User: The target is an L,D-TPase catalytic domain-containing protein from Bacteria candidate phyla, with this sequence: MSPEYKTLQKNPALTKIIIDKKTYTLTVYLNDKPVRAFPIAYGGNPDGGNKKAIGDSRTPEGNFKIGYKDVRPYDPVATRGMWLETKWSGIGIHGTPWPDSIGSKASHGCVRMYSQDSIELYKLVRAGTPVTIKAISASTGI

The starting design is a 64-residue minibinder: MSKAVLRELVEELEREFEAAEAFAKRLRRAAKAGNDEEIEEVIEEARRMLKFHKRQMRRILEEN

Modelled complex:
Amino acid sequence: MSPEYKTLQKNPALTKIIIDKKTYTLTVYLNDKPVRAFPIAYGGNPDGGNKKAIGDSRTPEGNFKIGYKDVRPYDPVATRGMWLETKWSGIGIHGTPWPDSIGSKASHGCVRMYSQDSIELYKLVRAGTPVTIKAISASTGI
Amino acid sequence: MSKAVLRELVEELEREFEAAEAFAKRLRRAAKAGNDEEIEEVIEEARRMLKFHKRQMRRILEEN
Repeated sequence: MSPEYKTLQKNPALTKIIIDKKTYTLTVYLNDKPVRAFPIAYGGNPDGGNKKAIGDSRTPEGNFKIGYKDVRPYDPVATRGMWLETKWSGIGIHGTPWPDSIGSKASHGCVRMYSQDSIELYKLVRAGTPVTIKAISASTGI
Repeated sequence: MSKAVLRELVEELEREFEAAEAFAKRLRRAAKAGNDEEIEEVIEEARRMLKFHKRQMRRILEEN
């Protein structure tokens, strides 16, 4: 475990999250340095574009923050939810009982994680943590 | 009011109910264990959850 990771666990107010739809990756930063990355799924079959309407099953793009976080019971493994303040209802980052969906656009708008990854992320963030979901048209560093 | 907006209101209420139930279970467990740090954390996050859903309901009603 890197020194930055240990510092991050002690100081979750210092973190930010960037989600890259093209690479299906959620990356945690401490003061602009990437310290942890997780594979994810999001919503937007077929093209992964920005949410435009209620019920379009797309993950919104933009700059958000965590409003609250909770423990979500899912069979068979307890999981965590981090709920985002967006102009859209019901958008969050959470564990999933469907691990085969990770790396795809299969959600109805939320960002899915492996359940154990959601437990780890929960420890690294707090209400107010900035979360950027990059536009799918944006360039990636990969 | 459209069917889509009504469905979103219903779903938002359902999300708040589910969250409140989960926080109550956590709080009961923390109280039984005498875990004061967890008690304080659960109360604070539950307060944030209530404010969050109040803002979401207002947004749904005002923006649709």

Where do they meet?

Advisor: The binder's two helices lie across the target's strand residues Gly67 to Val71, Trp83 and Leu84, and the loop from Glu85 to Gly90. Target Ile54, Tyr122 and Ala127 border the site. All structures here, and all calls on whether binding rises, falls or holds, are computed rather than measured. Each variant is compared with the parent sequence, meaning the best design so far.

User: Binder Ala19, in the first helix, only grazes target Tyr68 and Asp70. What does Ala19 to Lys do?

Advisor: It gives a predicted loss. Lysine rests against Tyr68, but binder Phe23 loses target Tyr68 and Asp70, and binder Arg26 loses target Val71. The long side chain probably crowds its neighbours out.

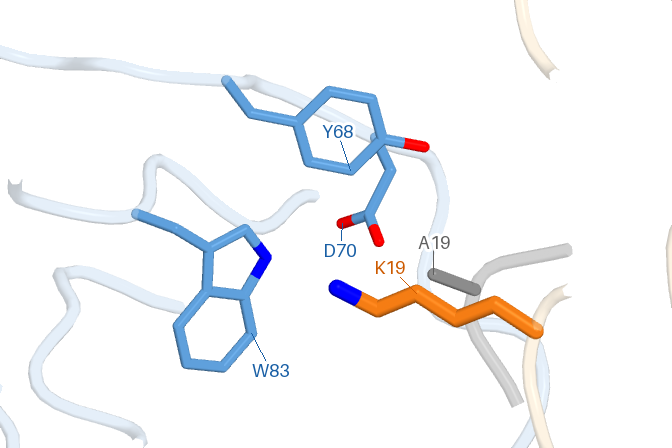
Ala19 to Lys beside target Tyr68, Asp70 and Trp83, with the old side chain gray, the new one orange and target residues blue. The close-ups each come from a single predicted structure, whose polar contacts are dashed; the discussion ignores those that don't recur across predictions.

User: And Ala19 to Pro, at that same lightly touching position?

Advisor: The predicted loss is large, and no reliable bound arrangement emerges. Proline lacks the backbone NH needed for helical hydrogen bonding, so it likely distorts the helix.

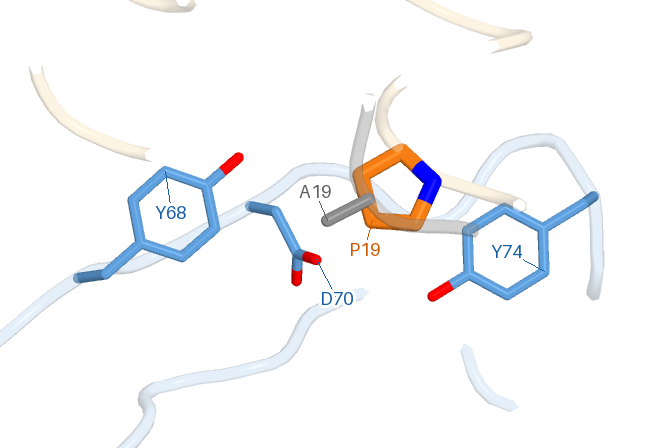
Ala19 to Pro near target Tyr68, Asp70 and Tyr74.

User: Binder Phe52, in the second helix, sits against target Gly67, Tyr68, Trp83, Leu84 and Glu85. What about Phe52 to His?

Advisor: That is predicted to diminish binding sharply, leaving the binder's placement uncertain. A smaller, more polar ring is probably a poor substitute in this largely hydrophobic patch.

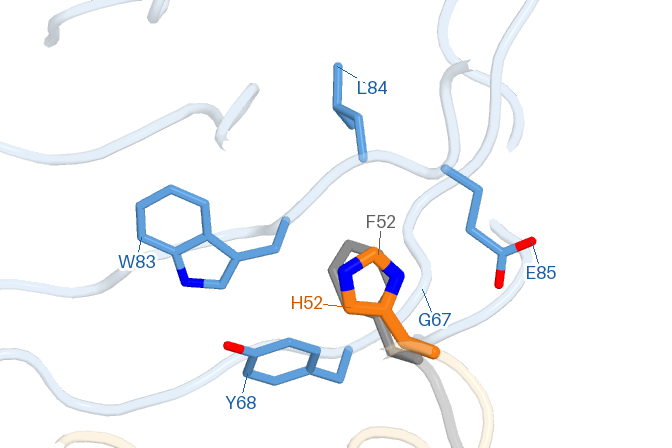
Phe52 to His, overlaid on the parent's pose, with target Gly67, Tyr68, Trp83, Leu84 and Glu85.

User: Binder Phe23, in the first helix, leans on target Tyr68 and Asp70. How does Phe23 to Asn fare?

Advisor: It brings a large predicted loss. Asparagine makes no lasting target contact, and binder Glu45 and His53 lose their hydrogen bonds to target Lys69 and Tyr68. The short amide seems unable to replace the ring's broad packing surface.

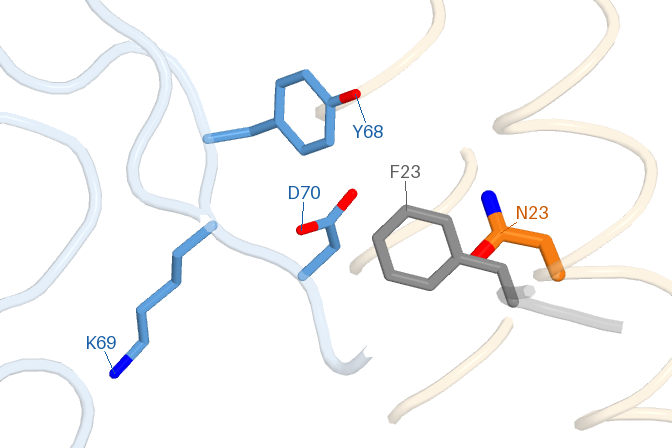
Phe23 to Asn with target Tyr68, Lys69 and Asp70.

User: Near the second helix's end, binder Glu63 just brushes target Lys87. What follows from Glu63 to Tyr?

Advisor: Predicted binding is essentially unchanged. Tyrosine reaches target Trp88, while binder Arg59 trades contact with target Lys87 for a salt bridge to target Glu85. Extra aromatic contact at this edge apparently adds little.

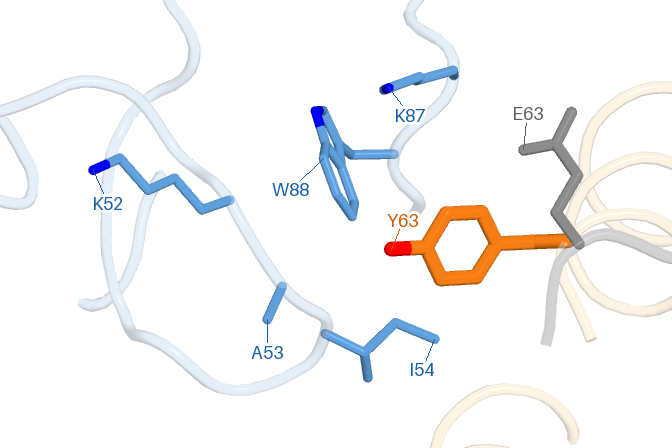
Glu63 to Tyr among target Lys52, Ala53, Ile54, Lys87 and Trp88.

User: Binder Arg55, in the second helix, forms a salt bridge with target Glu85. What about Arg55 to Thr?

Advisor: The prediction stays about level. The bridge disappears, and binder Arg59 also slips off target Thr86 and Lys87. The charge pair may be worth little because water competes for both partners.

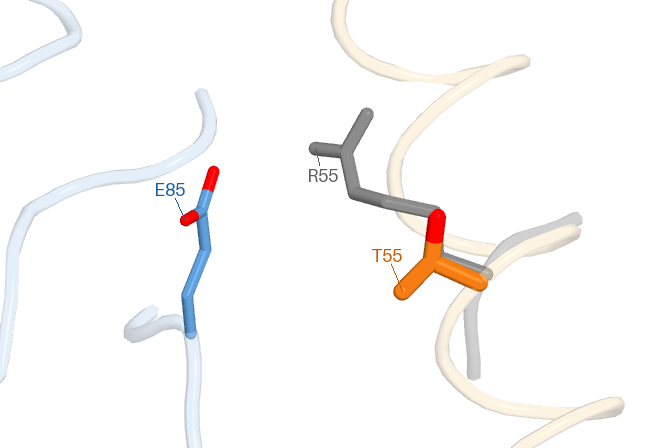
Arg55 to Thr opposite target Glu85.

User: Binder His53, also in the second helix, touches and hydrogen-bonds to target Tyr68. What does His53 to Ile do?

Advisor: A large loss is predicted, with no dependable docking. Isoleucine cannot make that bond, but its branching close to the backbone may also fit badly here, and this variant cannot separate the two effects.

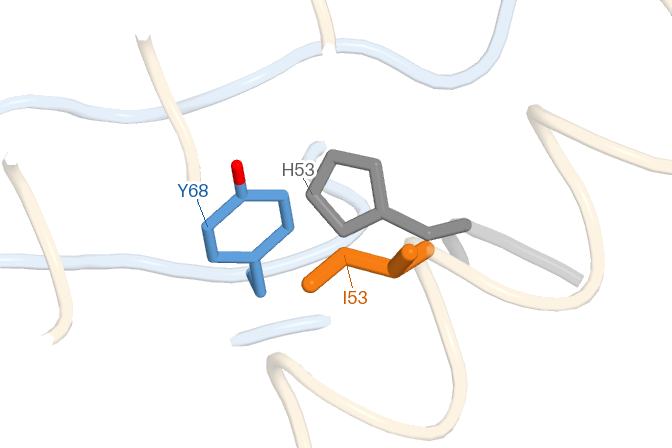
His53 to Ile beside target Tyr68.

User: Back at binder Phe52, in the patch around target Tyr68 and Trp83, what about Phe52 to Lys?

Advisor: It is predicted to diminish binding greatly, and the complex has no well-defined arrangement. A flexible, charged chain probably cannot cover this patch as a flat, nonpolar ring does.

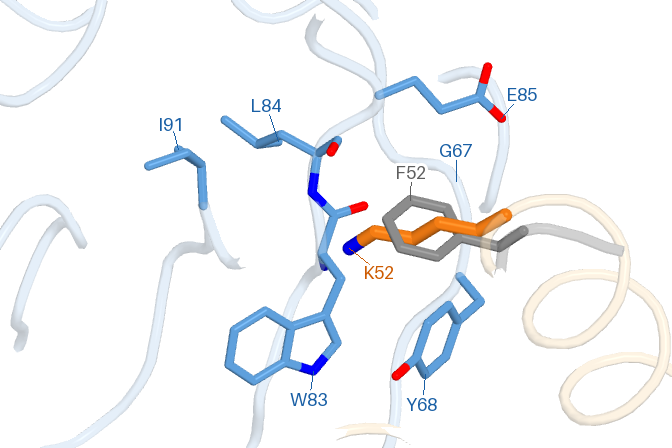
Phe52 to Lys, overlaid on the parent's pose, with target Gly67, Tyr68, Trp83, Leu84, Glu85 and Ile91.

User: Binder Arg48, in the second helix, rests on target Ala127. What happens with Arg48 to Asp?

Advisor: This is a predicted gain, and the variant becomes the parent sequence. Aspartate touches both Ala127 and target Tyr68. Binder Glu45 now lies against target Lys69 and hydrogen-bonds to target Tyr122, and binder Arg59 pairs with target Glu85, although the bonds from Glu45 to Lys69's backbone and from binder His53 to Tyr68 go. A shorter, acidic side chain may settle more easily near this lysine-bearing strand.

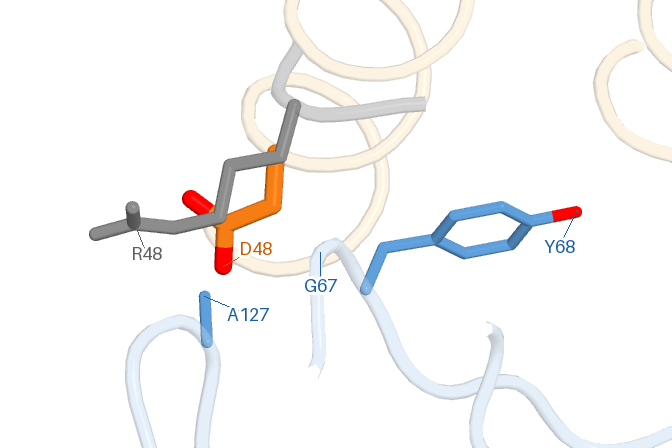
Arg48 to Asp with target Gly67, Tyr68 and Ala127.

User: With Asp48 in place, binder Phe52 still covers target Gly67, Tyr68 and Trp83 through Glu85. How does Phe52 to His fare here?

Advisor: The result is a predicted loss. Histidine keeps Gly67, Tyr68 and Glu85, even hydrogen-bonding to Glu85, but gives up Trp83 and Leu84. The polar bond apparently cannot repay the lost hydrophobic character.

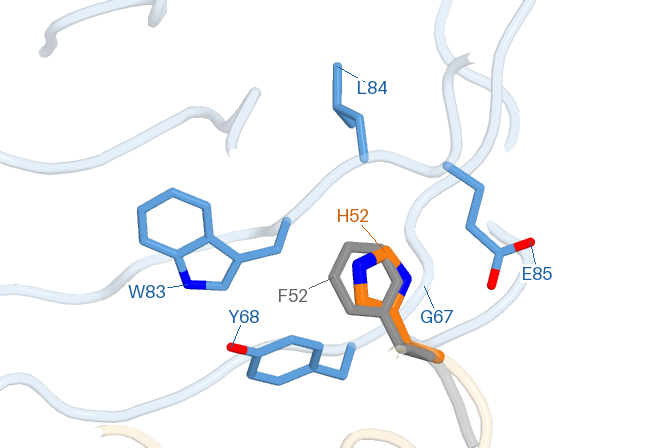
Phe52 to His amid target Gly67, Tyr68, Trp83, Leu84 and Glu85.

User: Binder Glu45, in the second helix, contacts target Lys69 and hydrogen-bonds to target Tyr122. What about Glu45 to Asn?

Advisor: Binding is predicted to hold steady, so the parent sequence keeps glutamate. Asparagine preserves both interactions, suggesting that a polar group suffices without the charge.

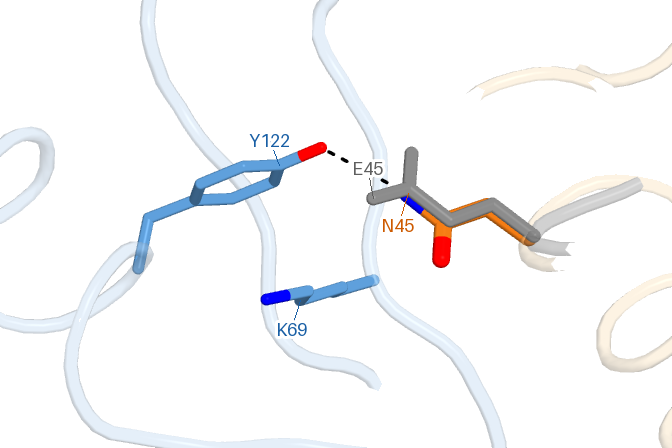
Glu45 to Asn with target Lys69 and Tyr122.

User: Binder Arg26, in the first helix, lies against target Val71. What does Arg26 to Lys do?

Advisor: It is predicted to diminish binding. Lysine only skims Val71 and target Tyr122, and binder Glu45 loses contact with target Lys69. Since the charge is unchanged, arginine's reach and flat tip probably matter.

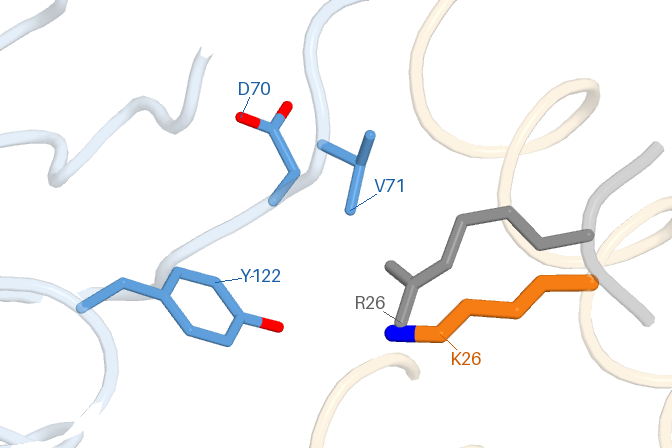
Arg26 to Lys near target Asp70, Val71 and Tyr122.

User: Binder Glu16, in the first helix, has no persistent target contact. And Glu16 to Ala?

Advisor: No real change is predicted. Alanine also stays clear of the target, and both residues suit a helix.

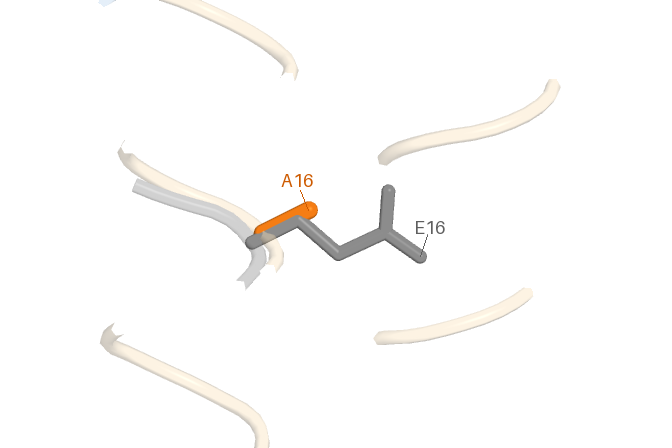
Glu16 to Ala, with no target residue close enough to draw.

User: Earlier in that helix, binder Glu8 touches target Ile54 and Ser89. What about Glu8 to Arg?

Advisor: Predicted binding stays about the same. Arginine keeps Ile54 and hydrogen-bonds to the backbone of target Lys87, while binder Arg15 loses its bond to Ser89. The exchanges seem to cancel.

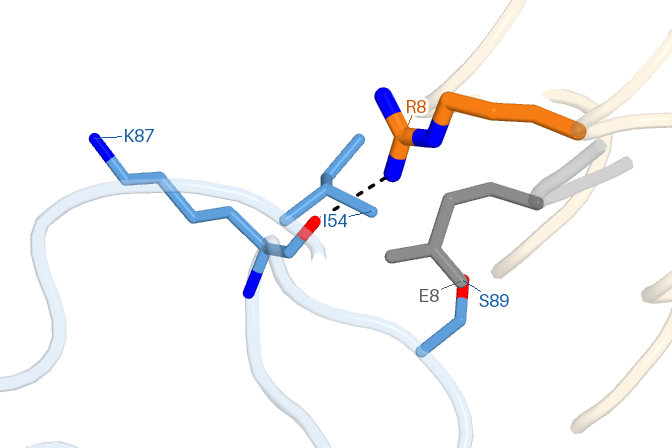
Glu8 to Arg with target Ile54, Lys87 and Ser89.

User: In the current parent sequence, binder His53 hardly reaches target Tyr68. What does His53 to Ala do?

Advisor: It is predicted to boost binding, and this variant becomes the parent sequence. Alanine has no stable target contact. Binder Ile60 gains target Ser89, while binder Phe52 loses target Trp83 and Leu84, so the contacts do not clearly explain the result. Unlike branched isoleucine, small, helix-favoring alanine may let the helix seat comfortably, at little cost now that histidine's hydrogen bond is already gone.

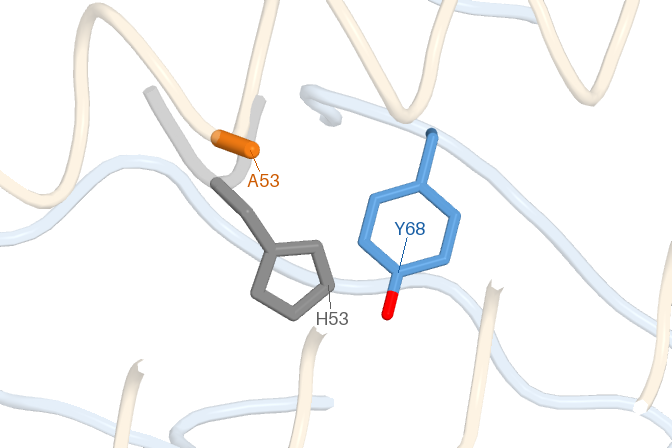
His53 to Ala near target Tyr68.

User: Binder Phe52 now touches target Gly67, Tyr68 and Glu85. What does Phe52 to His do in this setting?

Advisor: It produces a large predicted loss. Histidine touches the same residues, so the contacts alone do not account for it. Burying a more polar ring is the likely cost.

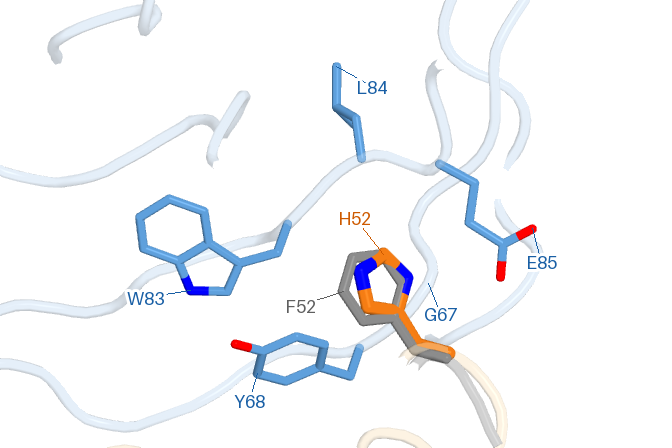
Phe52 to His alongside target Gly67, Tyr68, Trp83, Leu84 and Glu85.

User: Binder Glu63 now rests on target Lys87. What about Glu63 to Pro?

Advisor: A loss is predicted. Proline leaves the target, and binder Glu12 and Arg15 lose their hydrogen bonds to target Ser89, although binder Phe52 regains target Trp83 and Leu84. Since tyrosine is tolerated here, proline's disturbance of the helix end is the likelier cause.

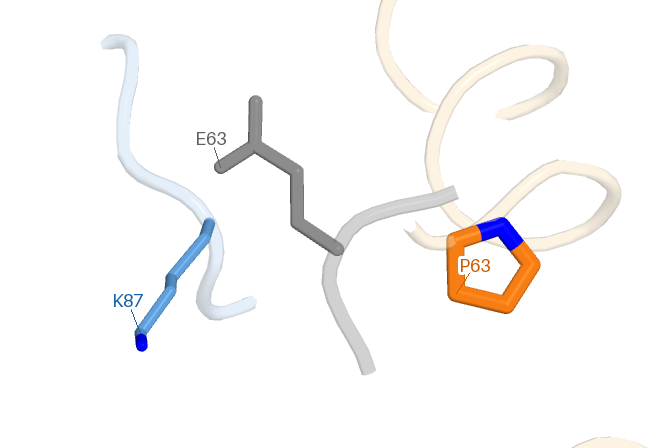
Glu63 to Pro beside target Lys87.

User: Binder Arg55 still pairs with target Glu85. How does Arg55 to Lys fare?

Advisor: The predicted effect is neutral. Lysine forms no lasting target contact, which, as with threonine, suggests that this salt bridge is dispensable.

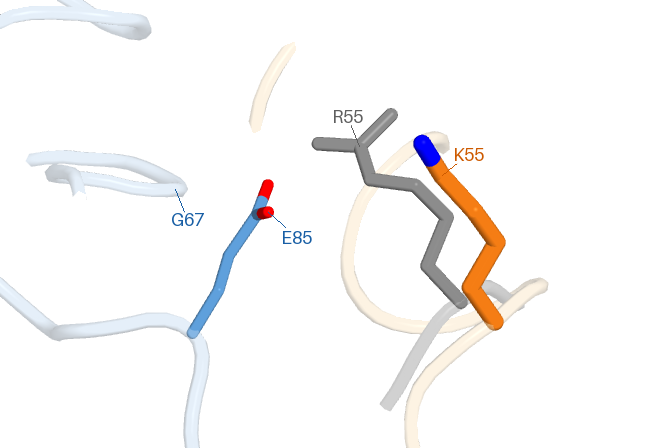
Arg55 to Lys with target Gly67 and Glu85.

User: Binder Ala19 now sits directly against target Tyr68. What does Ala19 to Lys do here?

Advisor: It is predicted to diminish binding severely, and the binder has no trustworthy placement. With alanine already touching the tyrosine, there is probably too little room for lysine.

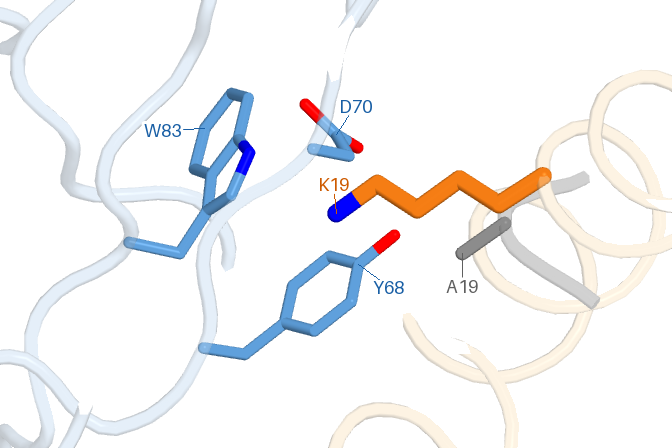
Ala19 to Lys near target Tyr68, Asp70 and Trp83.

User: Which design comes out best overall?

Advisor: The one carrying Arg48 to Asp and His53 to Ala, which shows a large predicted gain over the start and a confidently modelled interface: MSKAVLRELVEELEREFEAAEAFAKRLRRAAKAGNDEEIEEVIEEARDMLKFAKRQMRRILEEN

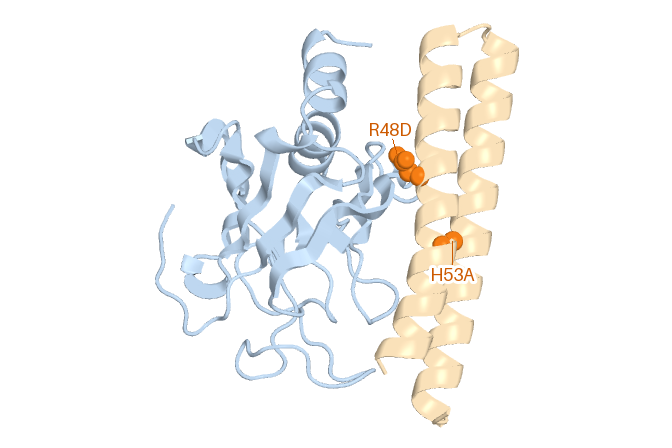
The whole final complex, with the target pale blue, the binder pale orange and the side chains that differ from the start as orange spheres.

User: What does this target want from a binder?

Advisor: The predictions favor close, largely nonpolar packing around target Tyr68. On the binder, that means phenylalanine at 23 and 52 and a small alanine at 19, with Met49 also touching the tyrosine. They prefer aspartate to arginine at 48, alanine at 53 once Asp48 is present, and arginine at 26 against target Val71. At binder position 45, either glutamate or asparagine serves target Lys69 and Tyr122.

Binder Glu12, Arg15, Gln56, Arg59 and Ile60 engage the target's Glu85 to Gly90 loop, though no variant tests them directly. Binder positions 8, 16, 55 and 63 tolerate some substitution without a predicted gain.

The predictions disfavor polar or charged replacements for the two phenylalanines, lysine at 19 or 26, isoleucine at 53, and proline in either helix.